The target was ubiquitin-related modifier 1 homolog, a small ubiquitin-like protein from seed plants, and the binder was a nanobody.

Target sequence: MHLTLEFGGGLELLCQSTKIHSVDVKPKPGEDKLTMRDLLVWVESNLIKERPEMFMKGDSVRPGVLVLINDCDWELCGSLDTELEEKDNVVFISTLHGG

Starting nanobody: QVQLVESGGGSVQAGGSLRLSCAASGSTDGIKMMGWYRQAPGKQRELVAAIINYDYLRYADFVKGRFTISRDNAKNTVYLQMNSLKPEDTAVYYCKAKTPDEYDPDIFTNYWGQGTQVTVSS

A model of the two together, with the target as the first chain:
């Protein structure tokens, strides 16, 4: 599944200062859908090179990180259980940068 | 402990303009995000525009340069200048603020205004 991932508010520093990532993330074997929960596991393992606690808390994003899926706030769309579609644009913006 | 009051909604003809205001009061020093969302009947509430950390601007793709968000820090007020309005922009517009809890910074609270109706007729 091809996605565009964008990091802002200082989160790009955790990904070697690369703000926008074009990625291909595969659903788990036997599944045909990718969830935000699956994507976060992949992002932590593949894109986050340092200080993962500045992005993740438990199995979700750190409090204060805004998550948008095609301009929809993920909290209004199902959060971790939101199903992703081909060419979705996912944005992570920290509101805690500089704090 | 944050209160948000929207104003500036109303009815206009397609191609017209409106300016929305959202005044924040209470414990406003901790606000990390302020923005505008909208909800048309039968649809999910969606982001329109946001100011994050005082200088990060985010617009939804459907805005396409027609709307501008701005902030008056002295008044703790955000504005949404809406130009070239289309019937598809008809919705209730909500102001949102996101702030860390006063006692536990690992908890964030979303505050919403009451909403202001925007109606764009053909």
């Amino acid at each position: 599944m091809h996605l565009t991932l964008e990091f802002g508010g200082g989160l790009e520093l955790l990904c070697q200062s690369t703000k926008i990532h074009s990625v291909d993330v595969k659903p788990k074997p036997g599944e045909d859908k990718l969830t935000m929960r699956d994507l976060l596991v992949w992002v932590e393992s593949n894109l986050i090179k340092e200080r993962p606690e500045m992005f993740m808390k438990g199995d979700s994003v750190r409090p204060g990180v805004l998550v948008l899926i095609n301009d929809c706030d993920w909290e209004l769309c199902g959060s971790l259980d939101t199903e992703l579609e081909e060419k979705d644009n996912v944005v992570f913006i920290s509101t805690l940068h500089g704090g | 402990q944050v209160q948000l009051v929207e104003s500036g909604g109303g009815s206009v003809q397609a191609g017209g303009s409106l300016r929305l205001s959202c005044a924040a009061s209470g414990s406003t020093d901790g606000i990390k995000m302020m923005g505008w969302y909208r909800q048309a009947p039968g649809k999910q509430r969606e982001l329109v525009a946001a100011i994050i950390n005082y200088d990060y601007l985010r617009y939804a793709d459907f805005v396409k340069g027609r709307f501008t968000i701005s902030r008056d820090n002295a008044k703790n007020t955000v504005y949404l200048q809406m130009n070239s309005l289309k019937p598809e922009d008809t919705a209730v517009y909500y102001c949102k603020a996101k702030t860390p809890d006063e006692y536990d910074p690992d908890i964030f609270t979303n505050y919403w205004g009451q909403g202001t109706q925007v109606t764009v007729s053909s």

The site on the target combined a strand surface (Leu68, Val91, Ile93) with the C-terminal tail (Thr95 to Gly99), flanked by basic Lys57 and Arg62 and by acidic Asp71, Asp73 and Glu75. Numbering runs sequentially along each chain, without an antibody scheme.

All structures and effects on binding described here were computed, and none was measured in a laboratory. Each mutant of the nanobody was compared with the baseline, the best design up to that point.

## Mutant 1

M33L/F108V was predicted to bind better and became the baseline. In CDR1, Leu33 rested on target Thr95, which methionine had only grazed. In CDR3, the smaller Val108 kept target Pro63 but gave up Gly64 and Leu96. Binder Pro100 now reached that leucine, and binder Asp106 gained a salt bridge to target Arg62, so removing the ring may have let the loop settle.

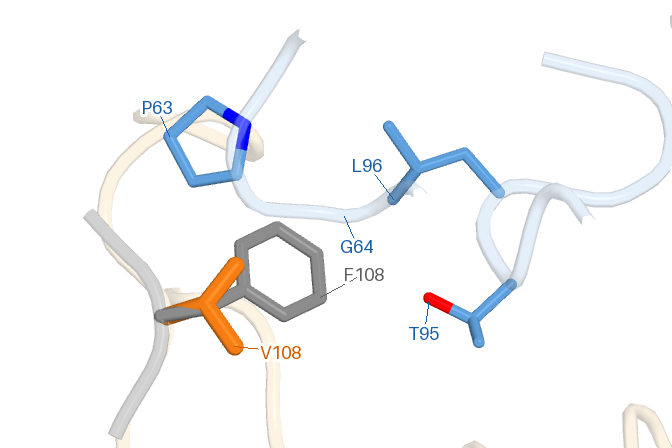
F108V beside target Pro63, Gly64, Thr95 and Leu96, with the old side chain gray, the new one orange and the target's residues blue. Here and below, any dashes link polar atoms that lie close in one sampled model; a bond that most other predictions lack is treated as absent in the text.

## Mutant 2

Y56H/D106K was predicted to bind far worse and was dropped. The complex could not be modelled with confidence. In the baseline, CDR2's Tyr56 had covered target Gly8, Gly9 and Ile93, while binder Asp106 paired with target Lys57 and Arg62. A lysine would probably be repelled there, though the histidine may also have contributed.

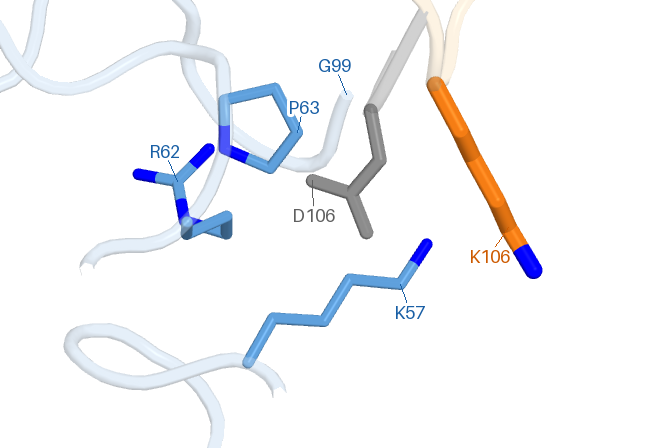
D106K with target Lys57, Arg62 and Pro63.

## Mutant 3

K32N/P100V was computed to be favorable and was carried forward. In CDR1, lysine had simply leaned on target Thr95, whereas Asn32 also hydrogen-bonded to its backbone and side chain. Binder Val100 touched target Leu96 as proline had, and binder Leu33 lost its contact. A short amide plausibly suited the tail's exposed polar groups.

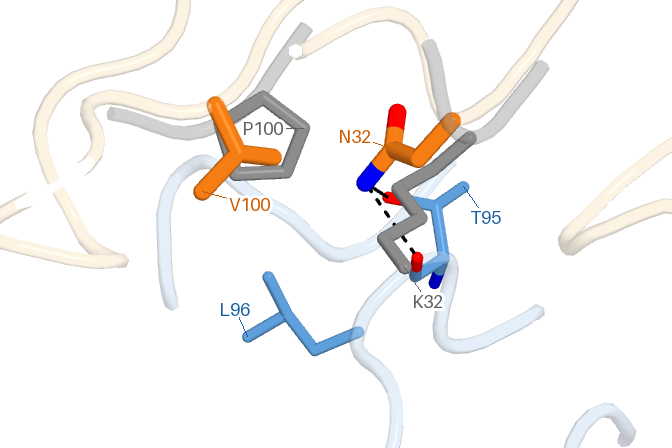
K32N/P100V with target Thr95 and Leu96.

## Mutant 4

The prediction for N53T/K96H was weaker binding, and the baseline stayed. In CDR2, Asn53 had hydrogen-bonded to the backbone of target Thr95, which threonine barely reached. In CDR3, the shorter, mostly uncharged His96 lost lysine's salt bridge to target Asp73. Either loss could have mattered.

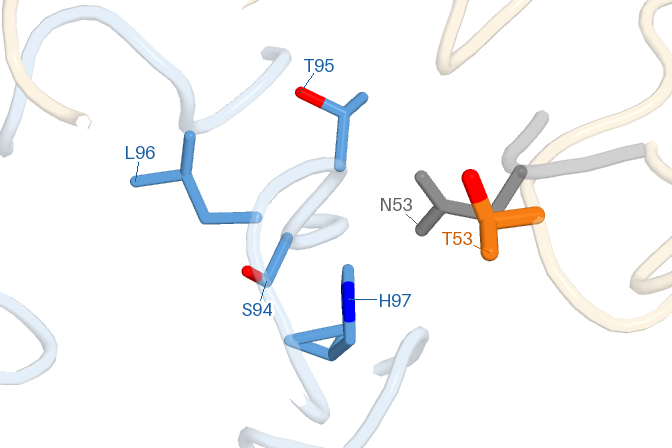
N53T with target Ser94, Thr95, Leu96 and His97.

## Mutant 5

I52T/Y56W was predicted to be deleterious and was set aside. In CDR2, Ile52 had lain against target Ile93 and Thr95, but the smaller, polar threonine made no lasting contact. Binder Trp56 kept all of tyrosine's partners, making position 52 the likelier cause.

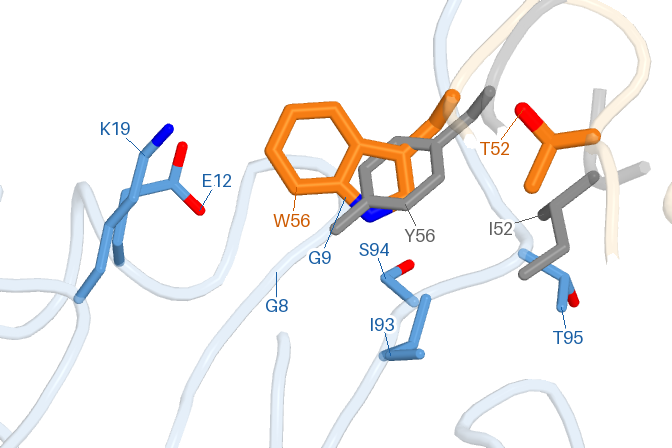
I52T/Y56W with target Gly8, Gly9, Ile93 and Thr95.

## Mutant 6

I52V/K96S/N110H was predicted to bind more weakly and was not kept. Binder Val52 still touched target Ile93 and Thr95. In CDR3, however, Ser96 lost the salt bridge to target Asp73, and His110 lost asparagine's hydrogen bond to target Glu75. The cost may have come from loosening the hold on this acidic patch.

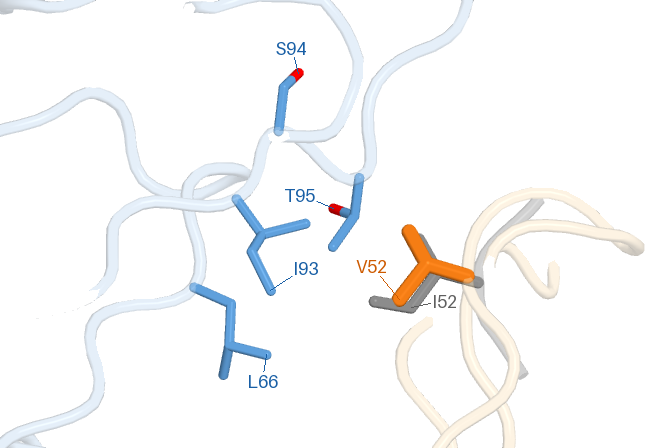
I52V with target Leu66, Ile93 and Thr95.

## Mutant 7

R58H/K98N/P105D was predicted to be beneficial and replaced the baseline. In CDR2, His58 stayed against target Val91 and Ile93 while giving up arginine's salt bridge to target Glu6. In CDR3, Asn98 hydrogen-bonded to target Thr95, where lysine had only rested, and Asp105 formed a salt bridge to target Arg62, which proline had scarcely touched. These gains apparently outweighed the lost bridge and some loosening of binder Asn32 and Asn53 at the same threonine.

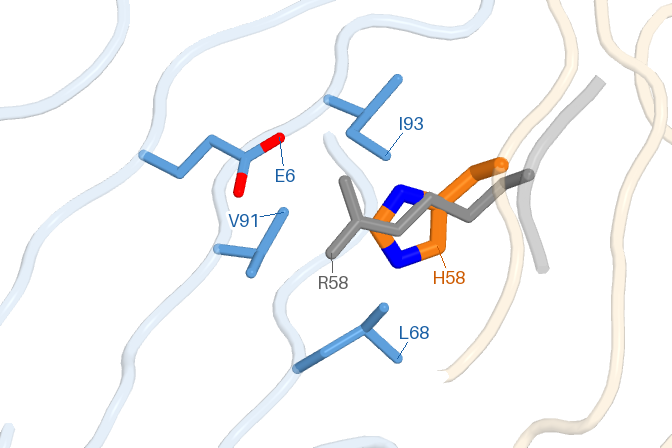
R58H with target Glu6, Leu68, Val91 and Ile93.

## Mutant 8

N98I/D105S was computed to be unfavorable and was discarded. Binder Ile98, with no polar side-chain group, lost the hydrogen bond to target Thr95. Binder Ser105 still hydrogen-bonded to target Arg62 but lacked aspartate's charge. Both recently acquired interactions were thus diminished together.

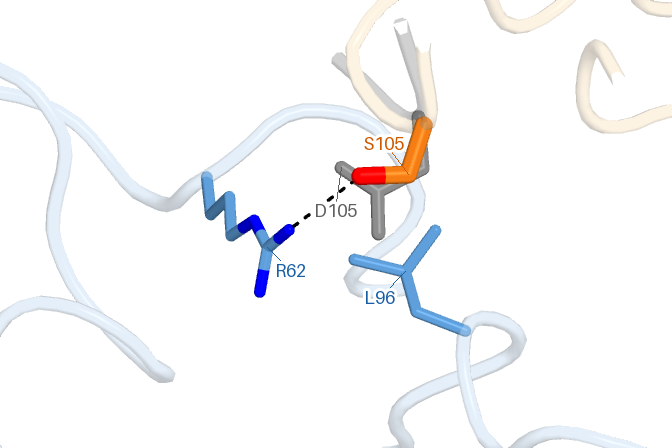
D105S with target Arg62 and Leu96.

## Mutant 9

N53D/D106S/N110H was predicted to bind worse, leaving the baseline in place. Binder Asp53 hydrogen-bonded to target Thr95 but lost asparagine's bonds to the backbone of that residue and His97, and binder Asn32 and Leu33 let go of the tail. Binder Ser106 lost both salt bridges, to target Lys57 and Arg62. A new hydrogen bond from binder His110 to target Glu75 did not appear to compensate.

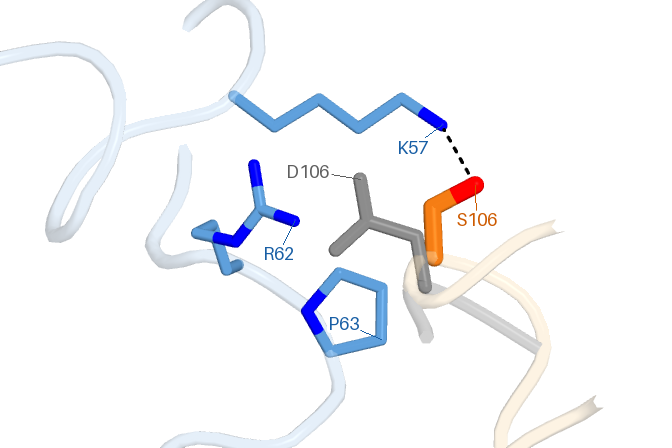
D106S with target Lys57, Arg62 and Pro63.

## Mutant 10

Y56F/D106E was predicted to be deleterious and was not retained, conservative as both mutations were. Without the hydroxyl, binder Phe56 kept target Ile93 but left Gly8 and Gly9. Binder Glu106 paired with target Lys57 but lost Arg62 and Pro63, suggesting that length mattered as well as charge.

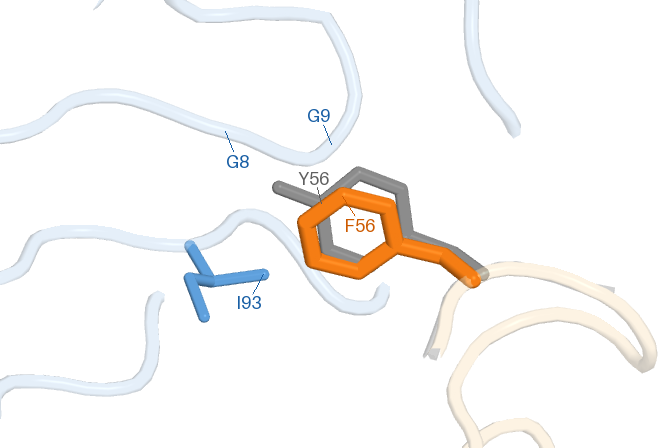
Y56F with target Gly8, Gly9 and Ile93.

## Mutant 11

I52N/N53I was computed to be unfavorable and was dropped. Swapping these CDR2 neighbors removed both the nonpolar contact with target Ile93 and the hydrogen bonds to the tail's backbone. Binder Tyr54 picked up target His97 and Gly98, but the surface seemed to prefer the original order, nonpolar then polar.

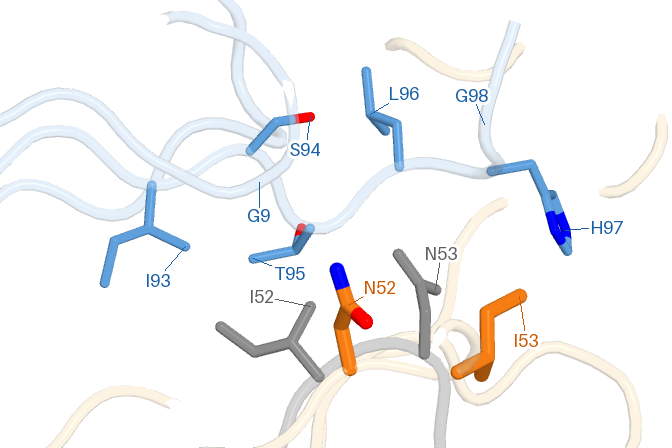
I52N/N53I with target Ile93, Ser94, Thr95 and His97.

## Mutant 12

E102Y/V108F was predicted to bind much more weakly and was discarded. Neither residue at binder position 102 held the target. The restored Phe108 added target Gly64 to its contact with Pro63, yet binder Asn98 lost its hydrogen bond and binder Asp106 left target Pro63. The ring may have crowded CDR3, though the contacts did not fully explain so large a drop.

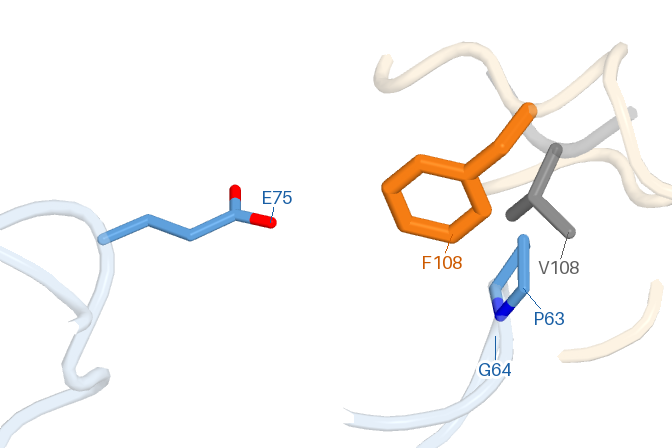
V108F with target Pro63, Gly64 and Glu75.

## Mutant 13

For Y56L/H58F/N98L, binding was predicted to be worse, and the baseline stood. Binder Phe58 added target Leu68 to histidine's contacts. Binder Leu56, however, only brushed the surface tyrosine had covered, and binder Leu98 touched target Thr95 without a hydrogen bond. Any benefit from the phenylalanine could have been masked.

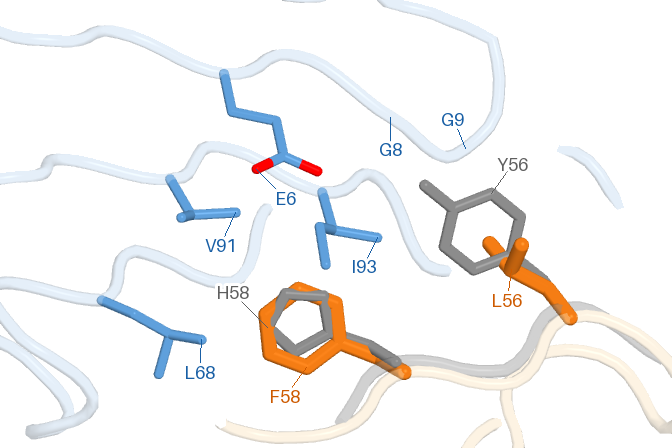
Y56L/H58F with target Gly9, Leu68, Val91 and Ile93.

## Mutant 14

N32F/D55L/V100F was computed to be strongly unfavorable and was set aside. Binder Phe32 and Phe100 both lay against target Gly64, abandoning Thr95 and Leu96, respectively. Binder Leu33, Ile52 and Asn98 also lost target Thr95, while position 55 in CDR2 had little contact before or after. The two rings were probably too bulky to fit along the tail.

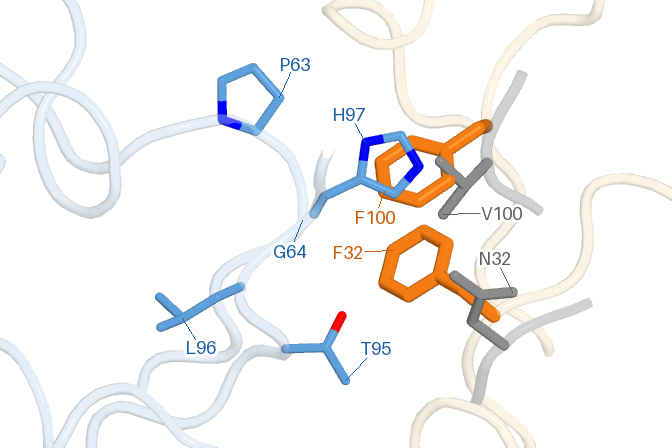
N32F/V100F with target Gly64, Thr95 and Leu96.

## Mutant 15

Y56L/D106Q was predicted to bind more weakly and was not kept. Binder Leu56 again barely reached target Gly9 and Ile93, and binder His58 lost target Val91. The neutral Gln106 offered one hydrogen bond to target Lys57 in place of two salt bridges, probably a poor exchange at a basic patch.

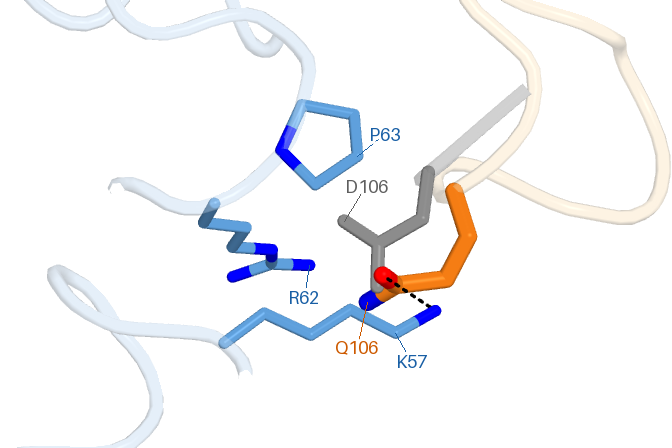
D106Q with target Lys57, Arg62 and Pro63.

## Mutant 16

L33Q/D105E was predicted to be deleterious, so the baseline remained. Binder Gln33 still touched target Thr95, and binder Glu105 still paired with target Arg62. Elsewhere, binder Asn32 and His58 each lost a packing contact. The longer side chains may have disturbed the fit, but the contacts gave no clear cause.

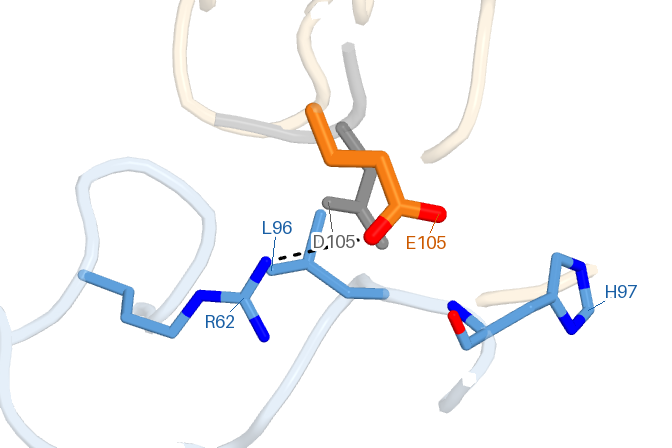
D105E with target Arg62, Leu96 and His97.

## Mutant 17

L33I/K96H was predicted to bind far worse and was dropped. Binder Ile33 touched target Thr95 as leucine had, while binder His96 again lost the salt bridge to target Asp73. The drop exceeded that of the earlier mutant carrying K96H, so isoleucine's different branching may have added a cost that the contacts did not reveal.

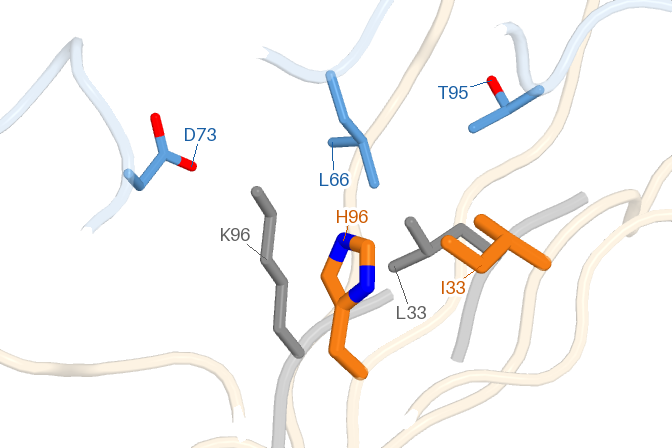
L33I/K96H with target Leu66, Asp73 and Thr95.

## The final design

The best design was mutant 7, carrying K32N/M33L/R58H/K98N/P100V/P105D/F108V. It was predicted to bind far more tightly than the starting nanobody, and its interface was modelled with confidence.

Final nanobody: QVQLVESGGGSVQAGGSLRLSCAASGSTDGINLMGWYRQAPGKQRELVAAIINYDYLHYADFVKGRFTISRDNAKNTVYLQMNSLKPEDTAVYYCKANTVDEYDDDIVTNYWGQGTQVTVSS

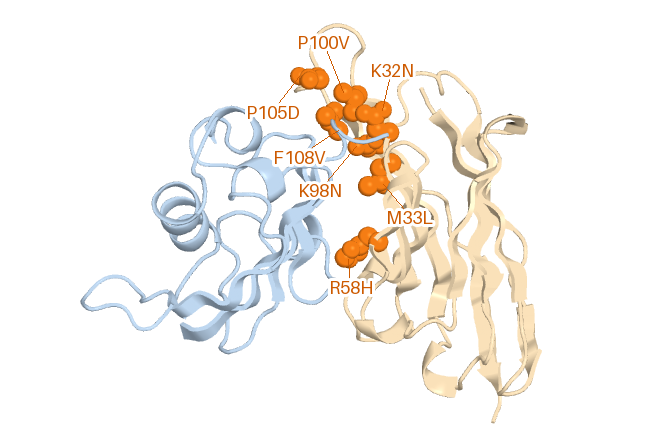
The whole final complex, with the target pale blue, the binder pale orange and the side chains that differ from the start as orange spheres.

## What the predictions favored

Because mutations always came in groups, these preferences were inferred from patterns. Along the target's tail, the predictions favored short amides at binder positions 32, 53 and 98, hydrogen-bonding around target Thr95, supported by binder Leu33 and Val100. Over the strand surface, they favored binder Ile52, Tyr56 and His58 covering target Ile93 and its neighbors. Framework Tyr37, Arg45 and Leu47 also met the target but were never varied.

The predictions also favored matched charges, with binder Asp105 and Asp106 facing the target's Lys57 and Arg62 patch and binder Lys96 facing target Asp73. A compact valine at binder position 108 appeared to suit target Pro63.

The changes to avoid were large rings at binder positions 32, 100 and 108, polar residues at 52, nonpolar replacements for the three asparagines, and loss of the charge at 96, 105 or 106. Even glutamate in place of either aspartate appeared only in mutants predicted to bind worse.